The starting design was a 66-residue minibinder set against a bacterial HicB family antitoxin, from a type II toxin-antitoxin system. All structures and effects on binding described here came from computation rather than measurement.

Target: MGDQERYDISEVSLKPSLLTVIIFPDSGRYVAKCPELDLATEMDTPHEAVEAIVQMLKEYAEDYHSREEMFARSPNRAHHKPYIDVLLECKTDWDIQELLEIKYGHLHLQPVSTGVA

Starting binder: LRMIDVILIDYKGEPTTYIVKEKSRFYERVKRDVREGRYKAAYVIIYEDGKPYLYKLLPSGELVLQ

Folding the sequences together gives this model.
């Protein structure tokens, strides 16, 4: 009694991730960015960078909520409110991590730009 | 530590915004890039006492209230 499910790459898009966290090496350290909220931080290792951006998400959502009228009317931050509202429903750091799609940058140990010689 | 908005204008006039901790390695990187002339202009917004304060971030690292 098995129904075969068909998957389309677009259908499997691996979403409903709310937020993106991009981690990449830079100058001997690792930068983490969350472009939807414009957050950025830098740490010594990828794991520390992920942990730091999760804590920043928590702290930012709490601060935003505490002064929401001001931020929701600010040109630089007003568009963050839908994301903040979802983050405020999270109860644990695990809940926040489930909202993230984490993308890692590449180390360029050799020319990787094209099909090289 | 509170978070500040950093607005970096490239030489094409295109802005990029970061929200960063005021005392962070990433903000030190921003100040270094500004000092090295990598941006046309840089600004910081600090939200204090329920109000936004706009500063220009100079190559010296100084913030000048606008």
């Amino acid at each position: 009694m098995g129904d075969q499910e068909r998957y389309d790459i677009s259908e499997v898009s691996l979403k409903p991730s709310l937020l993106t966290v991009i981690i990449f090496p830079d100058s001997g350290r690792y930068v983490a960015k969350c472009p939807e909220l414009d957050l950025a931080t830098e740490m010594d290792t990828p794991h520390e960078a992920v942990e730091a951006i999760v804590q920043m998400l928590k702290e930012y959502a709490e601060d935003y909520h505490s002064r929401e009228e001001m931020f929701a009317r600010s040109p630089n931050r007003a568009h963050h409110k839908p994301y903040i509202d979802v983050l405020l429903e999270c109860k644990t750091d695990w809940d926040i991590q489930e909202l993230l799609e984490i993308k890692y940058g590449h180390l360029h140990l050799q020319p990787v730009s094209t099909g090289v010689a | 530590l509170r978070m500040i908005d950093v607005i970096l204008i490239d030489y094409k006039g295109e802005p990029t915004t970061y929200i960063v901790k005021e005392k962070s390695r990433f903000y030190e990187r921003v100040k270094r890039d500004v000092r090295e002339g990598r941006y046309k202009a840089a600004y910081v917004i600090i939200y204090e006492d329920g109000k936004p304060y706009l500063y220009k971030l100079l190559p010296s690292g100084e913030l000048v209230l606008q």

The binder's second strand paired with a target strand through backbone hydrogen bonds from I19 to target D38 and A40. On one side, the binder's first helix laid R25, F26 and R29 against the target's sheet. On the other, binder M3 and K21 met the helix bearing target M56, E59 and Y60, while binder D5 and Y47 reached the stretch from target R67 to R77.

## Mutant 1: V20A

V20A was predicted to impair binding. Valine, on the binder's second strand, only grazed target A40 and M56, as did alanine, but binder Y18 lost its hydrogen bond to target K33. The branched side chain may have helped steady the pairing strand.

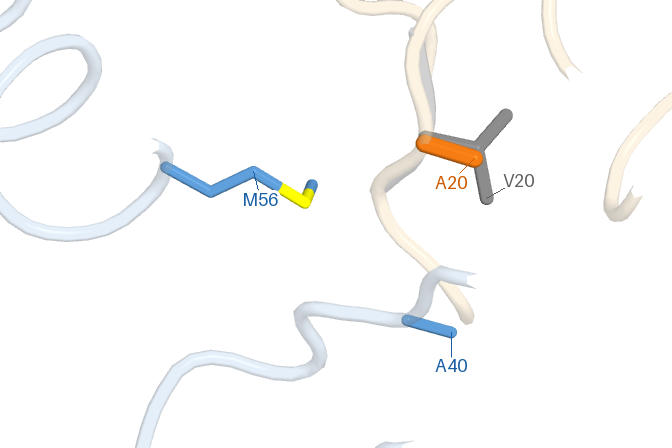
V20A beside target A40 and M56, with the old side chain gray, the new one orange and target residues blue. Each close-up shows one of several predicted models, with close polar atoms joined by dashes; the description keeps to bonds found in a majority of the models.

## Mutant 2: M3V

With M3V, predicted affinity fell sharply, and the binder could not be placed reliably. Methionine had extended from the first strand onto target M56 and Y60. Valine is also hydrophobic, but was probably too short to reach this patch.

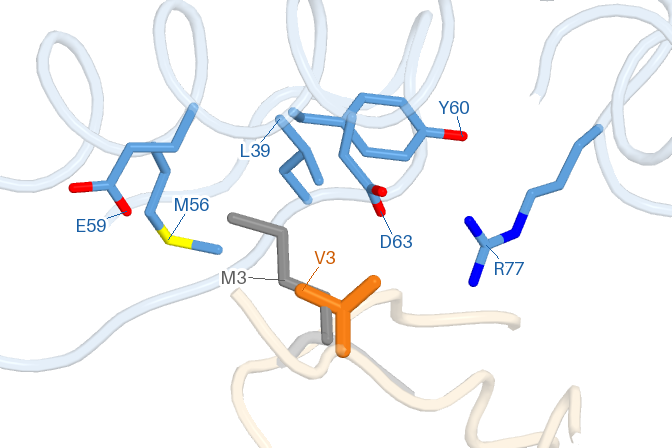
M3V with target M56, Y60 and neighbors.

## Mutant 3: I19R

I19R was computed to be strongly unfavorable, leaving no dependable model of the complex. Besides pairing through its backbone, isoleucine had rested against target D38, L39 and R77. Arginine likely fitted poorly, bringing a long, positive side chain into a partly hydrophobic site beside another arginine.

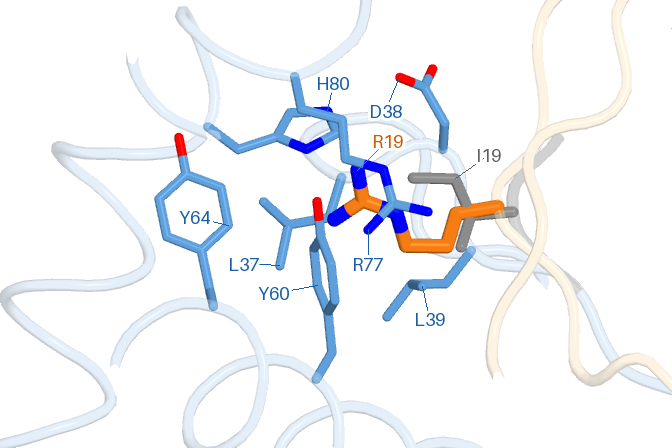
I19R, laid onto the earlier design's pose, near target D38, L39 and R77.

## Mutant 4: R25V

The modelled interface deteriorated greatly with R25V. Valine, in the binder's first helix, still touched target R29 and E42, but the salt bridge to target D44 disappeared, as did the bond from binder Y18 to target K33. The arginine's pairing with D44 apparently outweighed any repulsion from target R29.

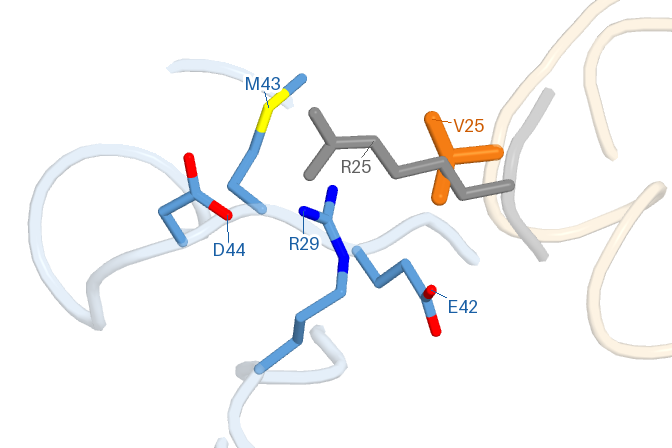
R25V with target R29, E42 and D44.

## Mutant 5: D5L

D5L was expected to reduce affinity severely. Aspartate, on the first strand, had formed a salt bridge with target R77, and the mutant had no trustworthy bound position. Leucine is of similar size but uncharged, so the missing ion pair was a plausible cause.

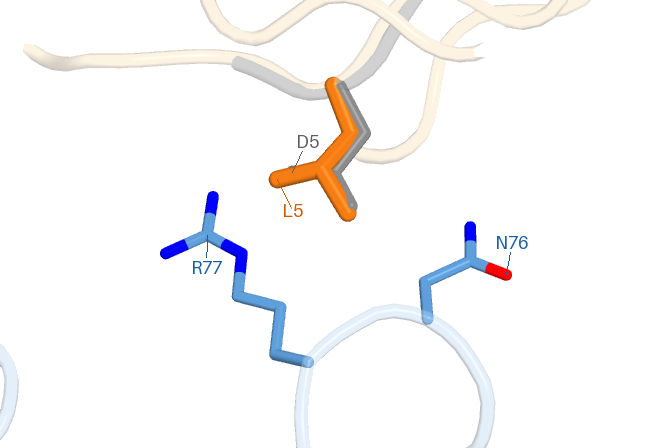
D5L, laid onto the earlier design's pose, beside target N76 and R77.

## Mutant 6: F26H

Predicted affinity fell with F26H. Histidine kept phenylalanine's contacts with target V31, A40, T41 and E42 and added a hydrogen bond to E42. Binder M3 and R29 also gained contacts. Even so, a smaller, more polar ring seemed a poorer cover for the nonpolar V31 and A40.

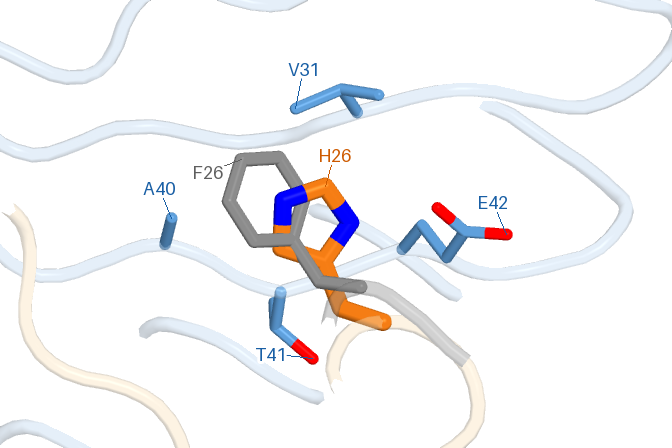
F26H over target V31, A40, T41 and E42.

## Mutant 7: D5E

D5E was predicted to impair binding badly. Glutamate preserved the salt bridge to target R77 and added a hydrogen bond to N76, and binder I19 gained contact with target Y60. However, binder Y47 no longer lay against target S74 and R77. The extra methylene may have disturbed this corner, suggesting that length mattered as well as charge.

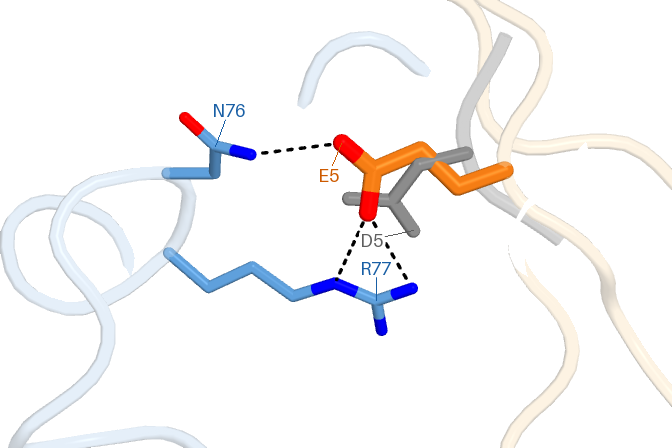
D5E beside target N76 and R77.

## Mutant 8: F26Y

F26Y left predicted affinity essentially unchanged and was not kept. Tyrosine covered the same target residues as phenylalanine, while new contacts from binder M3 to target E59 and binder D5 to target N76 brought no evident benefit. Taken with F26H, this suggested a preference for a six-membered aromatic ring, with room for a hydroxyl.

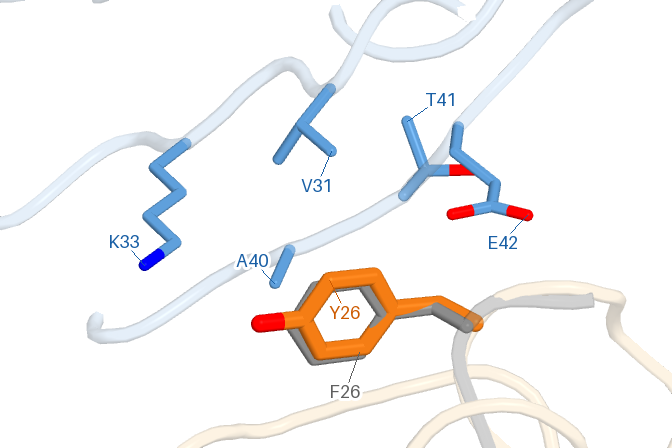
F26Y with target V31, K33, A40, T41 and E42.

## Mutant 9: Y47S

Y47S was computed to be highly unfavorable, and the binder's placement became uncertain. From the third strand, tyrosine had nestled among target M70, F71, S74 and R77, with a hydrogen bond to S74 and a backbone-mediated one to R67. Serine retained a hydroxyl but presumably could neither fill that space nor reach as far.

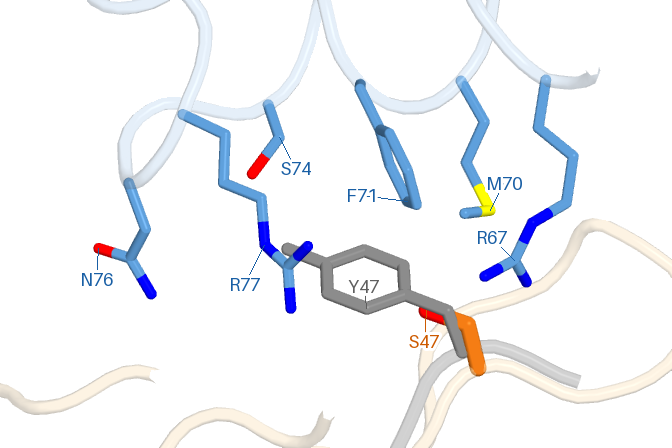
Y47S among target R67, M70, F71, S74 and R77.

## Mutant 10: Y47F

The modelled interface deteriorated with Y47F, though less than with serine. Phenylalanine preserved the packing against target M70, F71, S74 and R77 but lost the hydrogen bonds to R67 and S74. The ring therefore appeared to provide the basic fit, and its hydroxyl further anchoring.

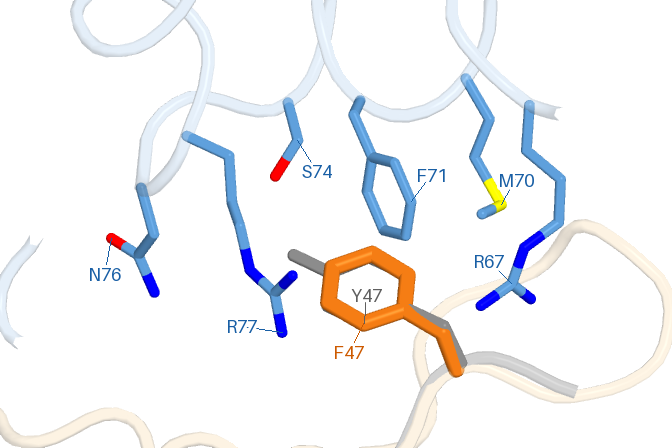
Y47F among target R67, M70, F71, S74 and R77.

## Mutant 11: I7L

I7L was expected to reduce affinity. Isoleucine, on the first strand, merely brushed target N76, and leucine made no lasting contact. So small a difference hardly explained the result, although isoleucine's greater preference for strands may have contributed.

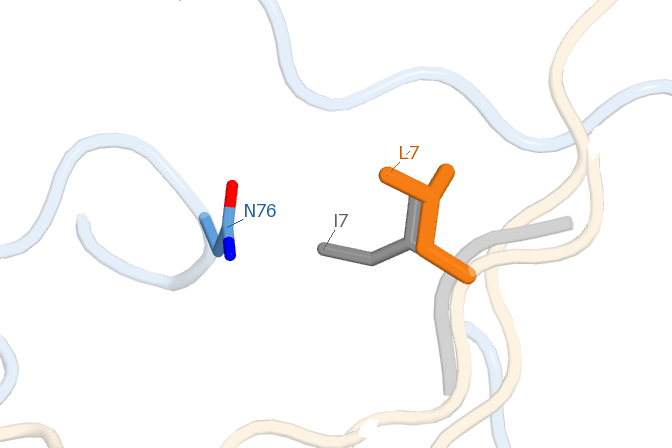
I7L near target N76.

## Mutant 12: M3Y

Predicted affinity dropped steeply with M3Y. Tyrosine touched target E59 and Y60, hydrogen-bonded to E59 and made a backbone-mediated bond to R77, while binder I19 gained contact with target Y60. But the packing on target M56 was gone, along with binder Y18's bond to target K33. Since valine had also fared poorly, this site probably suited methionine's combination of reach and flexibility.

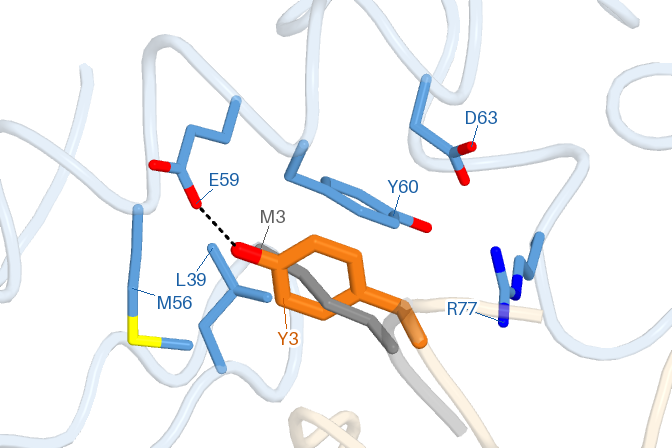
M3Y with target M56, E59, Y60 and R77.

## Mutant 13: K21Y

K21Y was predicted to improve binding, and this mutant replaced the starting design as the best so far. Lysine, on the second strand, had formed a salt bridge with target E59. Tyrosine hydrogen-bonded to the same glutamate and also lay against target M56. Covering that methionine while keeping a polar link likely more than repaid the lost charge pair.

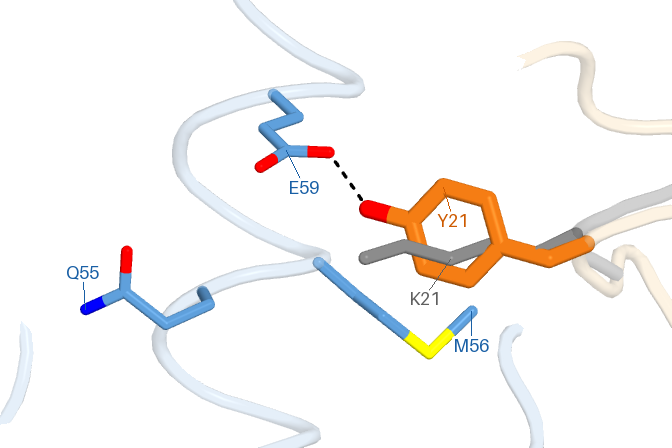
K21Y beside target Q55, M56 and E59.

## Mutant 14: P52E

Added to K21Y, P52E raised predicted affinity further and was carried forward. Proline, on the fourth strand, had made no persistent contact, whereas glutamate hydrogen-bonded to target S74. The gain may have come from that bond, from relieving a strand of proline, or from both.

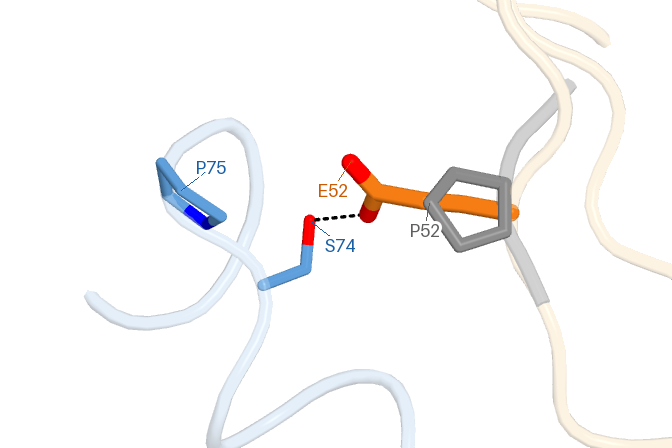
P52E near target S74 and P75.

## Mutant 15: K51R

K51R was computed to be about neutral relative to K21Y/P52E, which remained the best design so far. Lysine and arginine alike only skimmed target M70 from the fourth strand, so exchanging one positive side chain for another changed little.

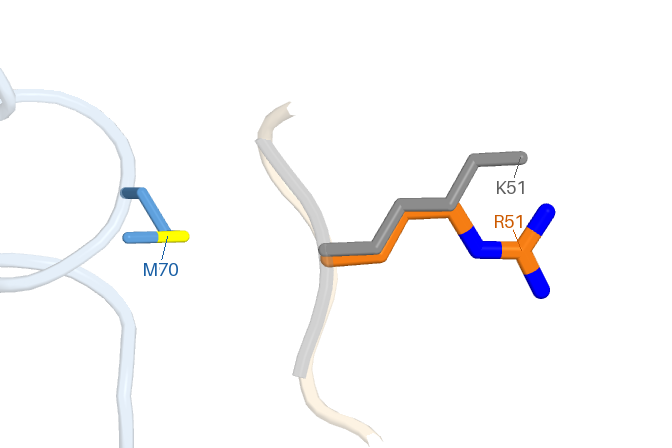
K51R near target M70.

## Mutant 16: K12N

The modelled interface was much the same with K12N, and the substitution was not retained. Neither lysine nor asparagine at this binder loop position held any contact with the target, consistent with the lack of effect.

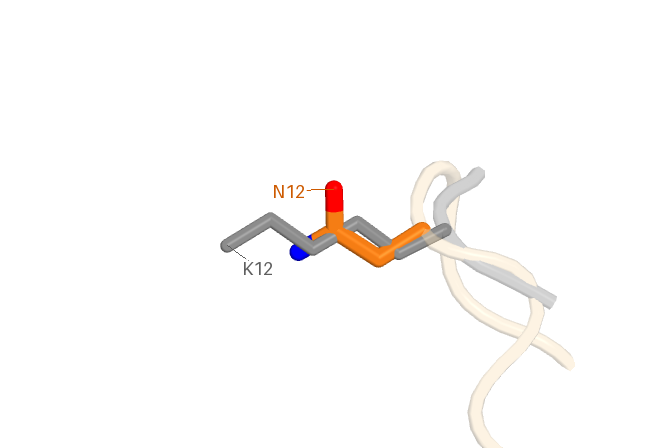
K12N, with no target residue close enough to be drawn.

## The resulting design

The best design overall was K21Y/P52E, with a confidently modelled interface and higher predicted affinity than the starting binder.

Final binder: LRMIDVILIDYKGEPTTYIVYEKSRFYERVKRDVREGRYKAAYVIIYEDGKEYLYKLLPSGELVLQ

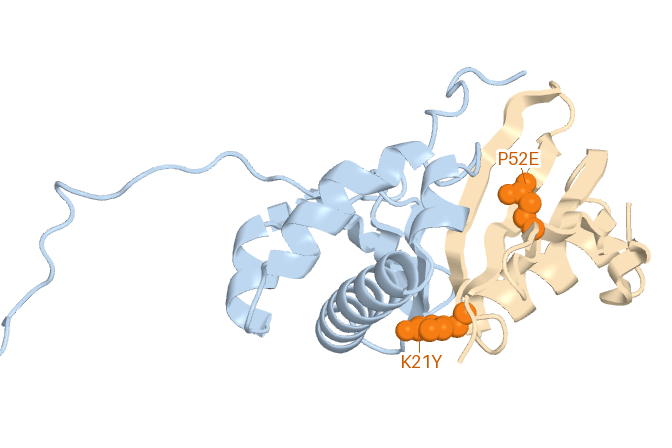
The whole final complex, with the target pale blue, the binder pale orange and the substituted side chains as orange spheres.

## What this target wants

The predictions favored a binder strand paired with target D38 and A40, with hydrophobic I19 against target L39 and valine rather than alanine at binder position 20. At the target's helix, they favored flexible M3 on M56 and Y60, and Y21 combining packing on M56 with a hydrogen bond to E59. Across the target's sheet, they called for phenylalanine or tyrosine at binder position 26 and for R25 to pair with target D44. Around the target's loop, they preferred short, acidic D5 opposite R77, both the ring and hydroxyl of Y47, and E52 within reach of S74.

The changes to avoid, by these predictions, were arginine at binder position 19, valine or tyrosine at 3, leucine or glutamate at 5, leucine at 7, histidine at 26, and trimming R25 or Y47. Extra hydrogen bonds did not rescue mutants that lost existing packing. The modelled gains came from adding contacts beside the established anchors while leaving those anchors in place.